Side-chain changes in a nanobody designed against an NtrC family response regulator

The site on this DNA-binding NtrC family response regulator from Pseudoxanthomonas posed a mixed chemical problem. Its helices and an adjoining loop placed hydrophobic side chains beside charged ones, so a binder had to cover the former without stranding the latter away from water. Every structure and every effect on binding described here was computed rather than measured.

Target: MEKVRRVLFVEDEPDIAEVVADALSSEGFEVCVAANGRDALELLHTGIPFDSVITDVSMPDGVSGIDVAHEAARLNPAAKIIVASGHQLGHLPQLPERFEFIPKPYRLMGLLNAIS

Starting nanobody: EVQLVESGGGLVQTGGSLRLSCTASGSILSFYEMGWYRQVPGTQYELVAGIIYIGITYYEDSVKGRFTISRDNAKNTLYLQMNSLKPEDTGMYYCAGVSFSGGGLSWGQGTQVTVSS

The two are predicted to dock like this:
Amino acid sequence: MEKVRRVLFVEDEPDIAEVVADALSSEGFEVCVAANGRDALELLHTGIPFDSVITDVSMPDGVSGIDVAHEAARLNPAAKIIVASGHQLGHLPQLPERFEFIPKPYRLMGLLNAIS
Amino acid sequence: EVQLVESGGGLVQTGGSLRLSCTASGSILSFYEMGWYRQVPGTQYELVAGIIYIGITYYEDSVKGRFTISRDNAKNTLYLQMNSLKPEDTGMYYCAGVSFSGGGLSWGQGTQVTVSS
């Protein structure tokens, strides 16, 4: 009954996106990468169920990672939602208690615990 | 594939110090993140300390103030300075790294640290 754990990873920096996605894939996750919030929303709306979403807060296309996080949570109430930022938590909009916050730069050796 | 080889482990009394080294077969600048794990007998692997490519370091709470992670890019070597050692620090210590070029987590073979009462 075990199914592949699927992750939506939203990151606009290509080199960071590649290294994080590779780390997650090496641990057995199926990773879909979106380079901006618009592409992330499109992926969410394809009907693909994501068990976890990791999203950067600030993105160049005006769709915030917080918007992506809320839509992901709406579509799958059981999904693990992780919001990443270089800013301190106090400088971010009020986040729902179920959302997990992690600082950037990503600590990849610890990131896998957050989504498992 | 960059290989990692640890050294510097040994037997030391409580309160003593050891410096672990991890020599890479290539540039450690190729790593996004490097760190030290330990496995205490009968337990899971525990991340002890890490360093991210821009120089930010972090530590597991039980070793803060006692252990220092550092690197020497010219020597392609990662260090763990362990001070004020306790019997609870006994274990096999592994150097690990996540490369920018992919391939998952690279591990060394480990070096034994034994802290006697």
């Amino acid at each position: 009954m075990e199914k592949v754990r699927r992750v939506l990873f939203v990151e606009d920096e290509p080199d960071i996106a590649e290294v994080v996605a590779d780390a997650l894939s090496s641990e057995g996750f199926e990773v879909c990468v979106a380079a901006n919030g618009r592409d992330a929303l499109e992926l969410l709306h394809t009907g693909i169920p994501f068990d976890s979403v990791i999203t950067d807060v600030s993105m160049p296309d005006g769709v915030s990672g917080i918007d992506v996080a809320h839509e992901a949570a709406r579509l799958n109430p059981a999904a693990k939602i992780i919001v990443a930022s270089g800013h301190q938590l106090g400088h971010l909009p009020q986040l729902p208690e179920r959302f997990e916050f992690i600082p950037k730069p990503y600590r990849l050796m610890g990131l896998l615990n957050a989504i498992s | 594939e960059v290989q990692l080889v640890e050294s510097g482990g040994g037997l030391v009394q409580t309160g003593g110090s050891l410096r672990l080294s991890c020599t890479a077969s290539g540039s450690i600048l190729s790593f996004y993140e490097m760190g030290w794990y330990r496995q205490v007998p009968g337990t899971q692997y525990e991340l002890v300390a890490g360093i991210i490519y821009i120089g930010i370091t972090y530590y597991e709470d039980s070793v803060k103030g006692r252990f220092t992670i550092s690197r020497d890019n010219a020597k392609n070597t990662l260090y763990l300075q362990m001070n004020s050692l306790k019997p609870e620090d006994t274990g096999m210590y592994y150097c690990a790294g996540v490369s920018f070029s992919g391939g998952g987590l690279s591990w060394g073979q480990g070096t034994q640290v034994t802290v006697s009462s």

Residues were numbered sequentially along each chain, not by an antibody scheme. All changes were in the nanobody, and each mutant was compared with the parent sequence, the best design up to that point.

I56S/V98L was predicted to weaken binding. In the parent, CDR2 Ile56 rested on target Pro105, and CDR3 Val98 on target Leu108 and Met109. Serine offered less hydrophobic surface and leucine a different branching, but no reliable pose emerged to distinguish their effects. The starting sequence was kept.

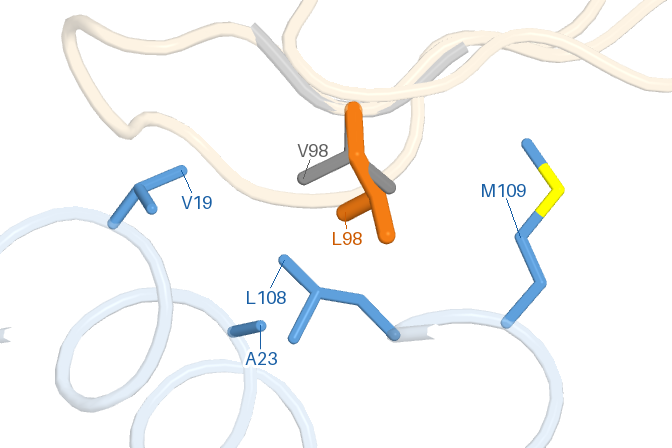
V98L laid onto the parent's pose near target Val19, Ala23, Leu108 and Met109, with the old side chain gray, the new one orange and target residues blue. Only one of the repeated predictions is pictured each time, with dashes for its possible hydrogen bonds; the description keeps to bonds found in a majority of the models.

With V98I/F100W, the nanobody was expected to bind much more readily. Ile98 kept valine's contacts with target Leu108 and Met109 while adding a carbon. Also in CDR3, Phe100 had only grazed target Ile16 and Val19, whereas Trp100 packed against both and reached Asp15. Fuller hydrophobic coverage probably explained the gain, and both changes were carried forward.

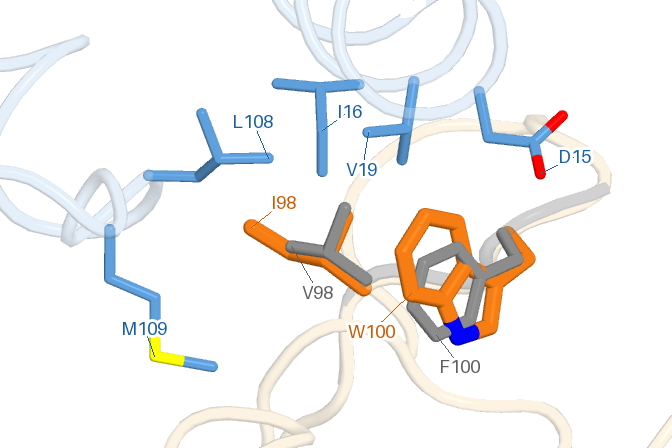
V98I/F100W with target Asp15, Ile16, Val19, Leu108 and Met109.

With G35D/I98R/L105I in place, the parent remained by far the better predicted binder. Nanobody Gly35 in CDR1 had skimmed target Met109, against which Ile98 and Leu105 of CDR3 packed. The mutant could not be placed with confidence, plausibly because it brought charges into this hydrophobic cluster.

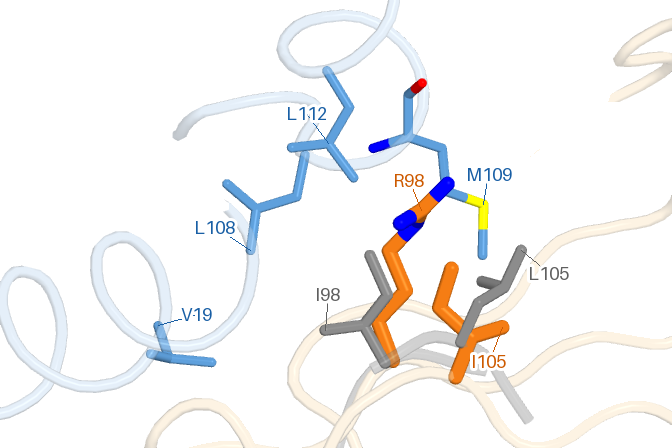
I98R/L105I laid onto the parent's pose near target Val19, Leu108, Met109 and Leu112.

The I98L/W100Y mutant performed far worse than the parent in the calculations. It altered both the isoleucine on target Leu108 and Met109 and the tryptophan on target Asp15, Ile16 and Val19. Different branching and a smaller, more polar ring may have loosened the fit, although no dependable pose showed this.

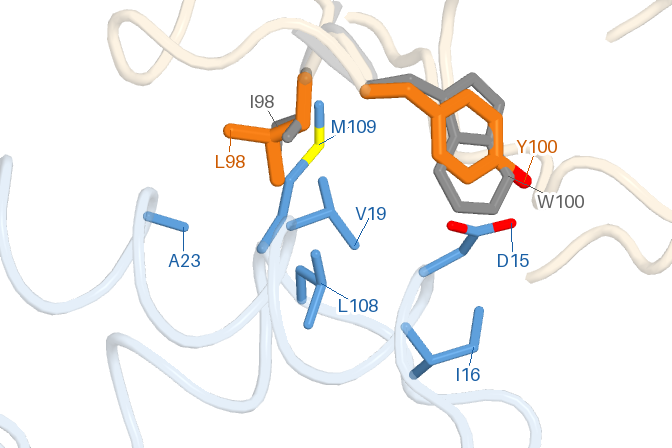
I98L/W100Y with target Asp15, Ile16, Val19, Leu108 and Met109.

W100Y/G103Y sharply weakened predicted binding. Of tryptophan's target partners, Tyr100 retained only Val19. In CDR3, Tyr103 made no lasting contact where the glycine backbone had hydrogen-bonded to target Asp22, and nanobody Leu105 left target Met109. Either change could have been responsible.

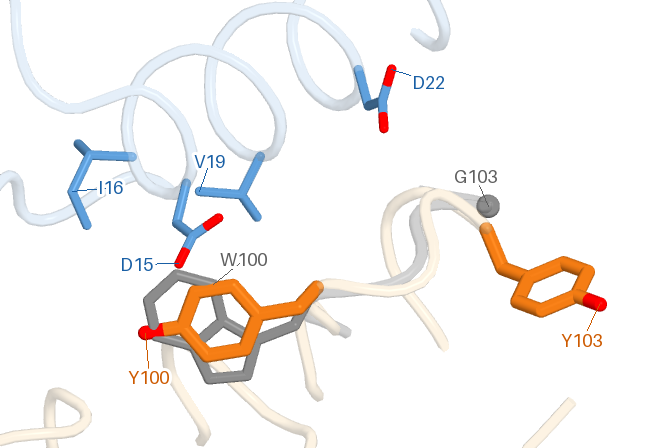
W100Y/G103Y with target Asp15, Ile16, Val19 and Asp22.

Carrying Y58S/S101R, the nanobody was predicted to bind more readily. CDR2 Tyr58 had packed against target Arg107; Ser58 did so too and added a hydrogen bond, a suitable pairing for a small hydroxyl and a guanidinium group. Neither residue at CDR3 position 101 engaged the target steadily, and nanobody Tyr32 and Tyr53 stopped packing on target Ile16. Serine was the likelier contributor, though it was not tested alone. This mutant became the parent.

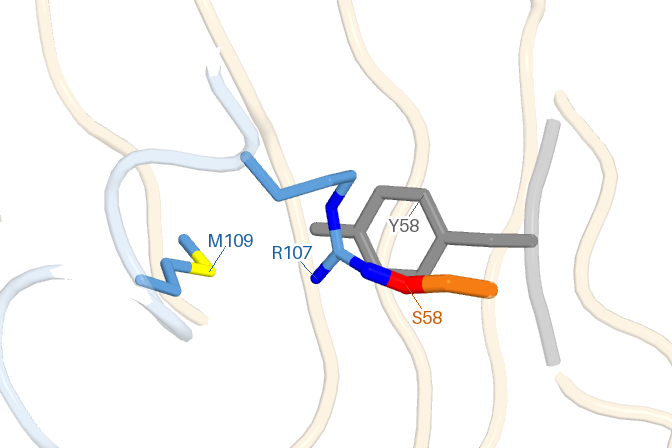
Y58S with target Arg107 and Met109.

Once I54T/S58Y/W100F was introduced, the parent was by far the stronger modelled binder. CDR2 Thr54 preserved isoleucine's contact with target Pro105, but Tyr58 gave up the hydrogen bond to target Arg107, and Phe100 held target Val19 without Ile16. Nanobody Tyr32 and Tyr53 returned to Ile16, which apparently did not compensate.

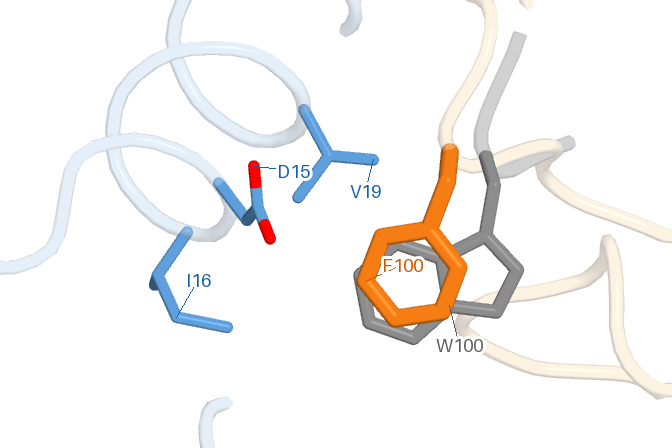
W100F with target Asp15, Ile16 and Val19.

The Y32H/I52L/S99L mutant fared far worse than the parent in the model. CDR1 Tyr32 had packed on target Val19, Tyr106 and Leu108 and hydrogen-bonded to the Tyr106 backbone. CDR2 Ile52 had rested on target Pro105, and CDR3 Ser99 had brushed target Val19. No convincing pose was found; histidine may have been too short and polar to replace tyrosine, but the other changes could also have mattered.

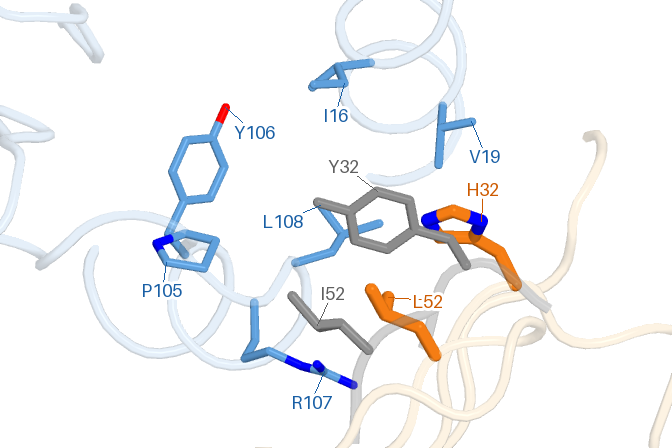
Y32H/I52L with target Val19, Pro105, Tyr106 and Leu108.

I56S/G97Y left predicted binding about unchanged. Ser56 gave up isoleucine's packing on target Pro105 and only grazed Arg107, while CDR3 Tyr97, like the glycine, scarcely met target Met109. Nanobody Tyr53 settled onto Pro105, and the backbones of nanobody Thr57 and Gly104 gained hydrogen bonds to target Arg107 and Asp22, respectively. Gains and losses may have cancelled, and the parent was retained.

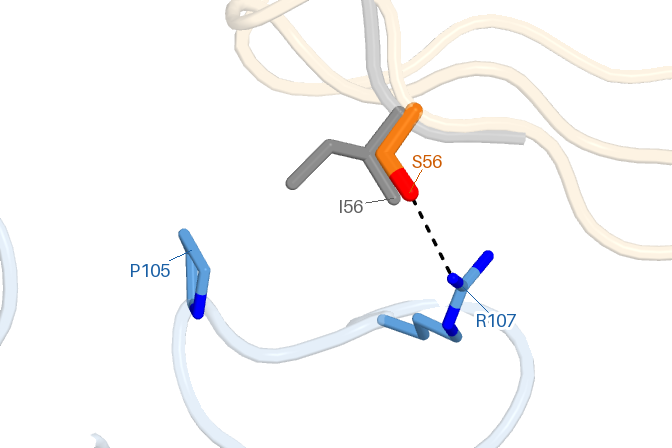
I56S with target Pro105 and Arg107.

With S58Y/I98V, the nanobody was expected to bind much less readily. Tyr58 again packed on target Arg107 without serine's hydrogen bond. Val98 still met target Leu108 and Met109, presumably filling the space less fully than isoleucine. Renewed packing of nanobody Tyr53 on target Ile16 did not rescue the mutant.

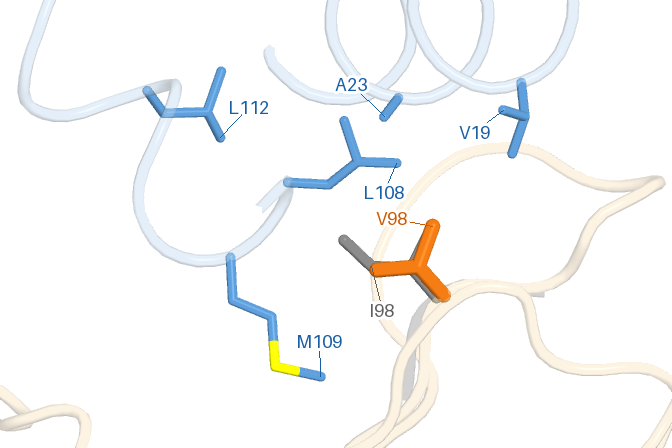
I98V with target Leu108, Met109 and Leu112.

Against I98L/G103N, the parent remained the better predicted binder. Leu98 kept target Leu108 and Met109 and even reached Leu112. However, Asn103 lost the backbone hydrogen bond to target Asp22 and only brushed Ser26, while nanobody Gly104 lost a backbone hydrogen bond to that serine. Glycine may have permitted a loop shape that asparagine disfavored, although a cost from leucine was not excluded.

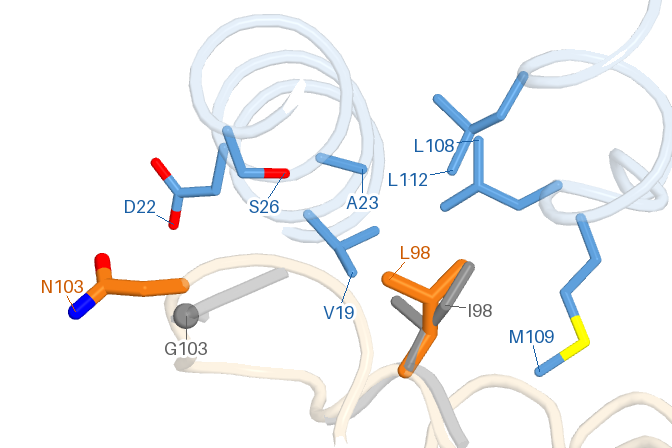
I98L/G103N with target Asp22, Ser26, Leu108, Met109 and Leu112.

The Y32T/Y53H mutant was computed to perform far worse than the parent and had no trustworthy pose. CDR2 Tyr53 had only skimmed target Ile16 and Pro105, so suspicion fell mainly on position 32. Threonine probably could not span target Val19, Tyr106 and Leu108 or reach the Tyr106 backbone as tyrosine had.

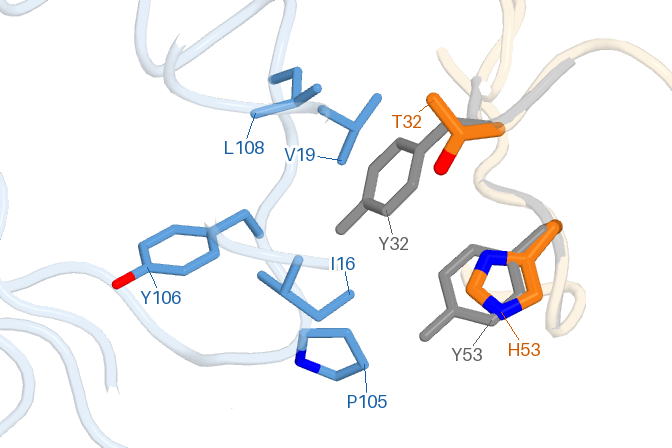
Y32T/Y53H laid onto the parent's pose near target Ile16, Val19, Pro105, Tyr106 and Leu108.

E33R/G97V was predicted to weaken binding greatly. CDR1 Glu33 had lain against target Arg107 and Met109 and hydrogen-bonded to the backbone of Leu108 and Met109, whereas Gly97 made only marginal contact with Met109. Arginine would remove an acceptor for those backbone NH groups and put positive charge beside Arg107. This was the likelier cause, though no reliable pose confirmed it.

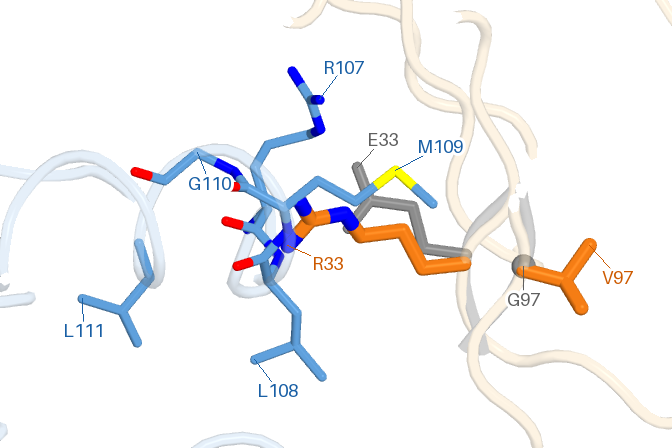
E33R/G97V laid onto the parent's pose near target Arg107, Leu108, Met109 and Gly110.

Given L29S/I54T/G97Y, the nanobody was modelled as binding more readily. CDR1 position 29 made no steady target contact before or after, Thr54 touched target Pro105 more lightly than isoleucine had, and Tyr97 stayed at the fringe of target Met109. These contacts did not explain the gain. The nanobody Gly104 backbone did acquire a hydrogen bond to target Asp22, as in the earlier Tyr97 mutant, suggesting an indirect effect on CDR3. All three changes were carried forward.

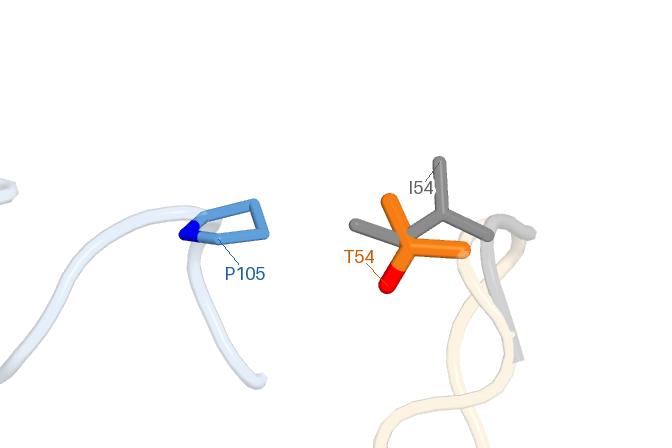
I54T with target Pro105.

With Y32N/G103I/G104S in place, the parent was by far the better computed binder. The mutant lacked both the tyrosine spanning target Val19, Tyr106 and Leu108 and the glycines whose backbones bonded to target Asp22. It found no credible pose, perhaps because aromatic packing and loop flexibility were lost together.

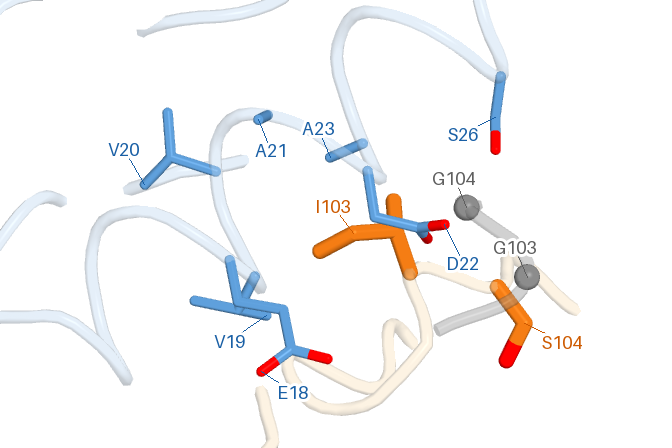
G103I/G104S laid onto the parent's pose near target Val19, Asp22, Ala23 and Ser26.

The E33F/I56Y/G103Y mutant performed far worse than the parent in the predictions. Aromatic rings replaced the glutamate bonded to the target Leu108 and Met109 backbone, the isoleucine on target Pro105 and a glycine bonded to target Asp22. Lost hydrogen bonds or crowding may have contributed, but no confident placement was obtained.

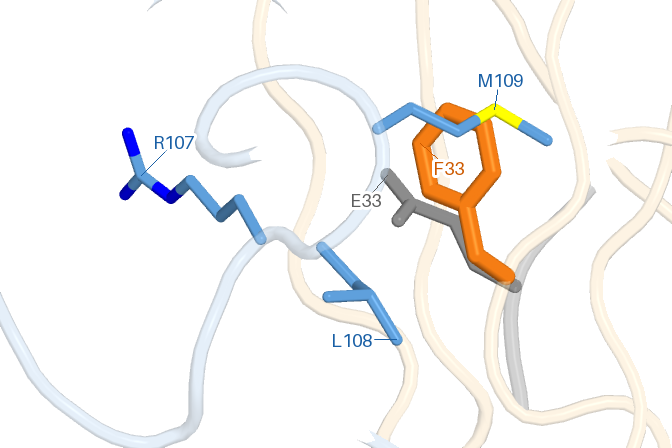
E33F laid onto the parent's pose near target Arg107, Leu108 and Met109.

The best design overall carried L29S/I54T/Y58S/G97Y/V98I/F100W/S101R. It had a confidently modelled interface and was predicted to bind far better than the starting nanobody.

Final nanobody: EVQLVESGGGLVQTGGSLRLSCTASGSISSFYEMGWYRQVPGTQYELVAGIIYTGITSYEDSVKGRFTISRDNAKNTLYLQMNSLKPEDTGMYYCAYISWRGGGLSWGQGTQVTVSS

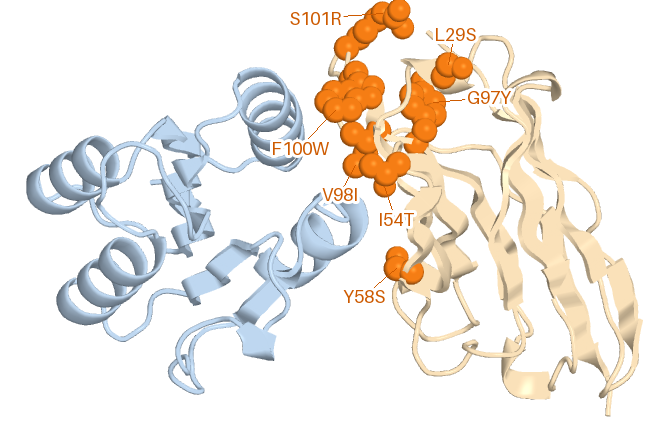
The final complex, with the target pale blue, the nanobody pale orange and the side chains that differ from the start shown as orange spheres.

Taken together, the predictions favored close hydrophobic packing flanked by hydrogen bonds. Target Leu108 and Met109 were best matched by isoleucine at nanobody position 98, with framework Tyr37 and Leu47 and CDR3 Leu105 also enclosing Met109. Target Ile16 and Val19 were best covered by the large ring of nanobody Trp100, and target Pro105 was met by Ile52 and Ile56 of CDR2. Nanobody Tyr32 and Glu33 combined packing with hydrogen bonds to the target backbone at Tyr106, Leu108 and Met109, while glycines at 103 and 104 presented their own backbone to target Asp22. Beside target Arg107, serine was favored over tyrosine at nanobody position 58, although its hydrogen bond did not persist in the final model.

The predictions disfavored mutants that brought charge into the cluster around target Met109, shrank the nanobody rings at 32 or 100, or replaced nanobody Glu33, Ile98 or Gly103. Because changes were always made in groups, these preferences remained inferences about individual positions.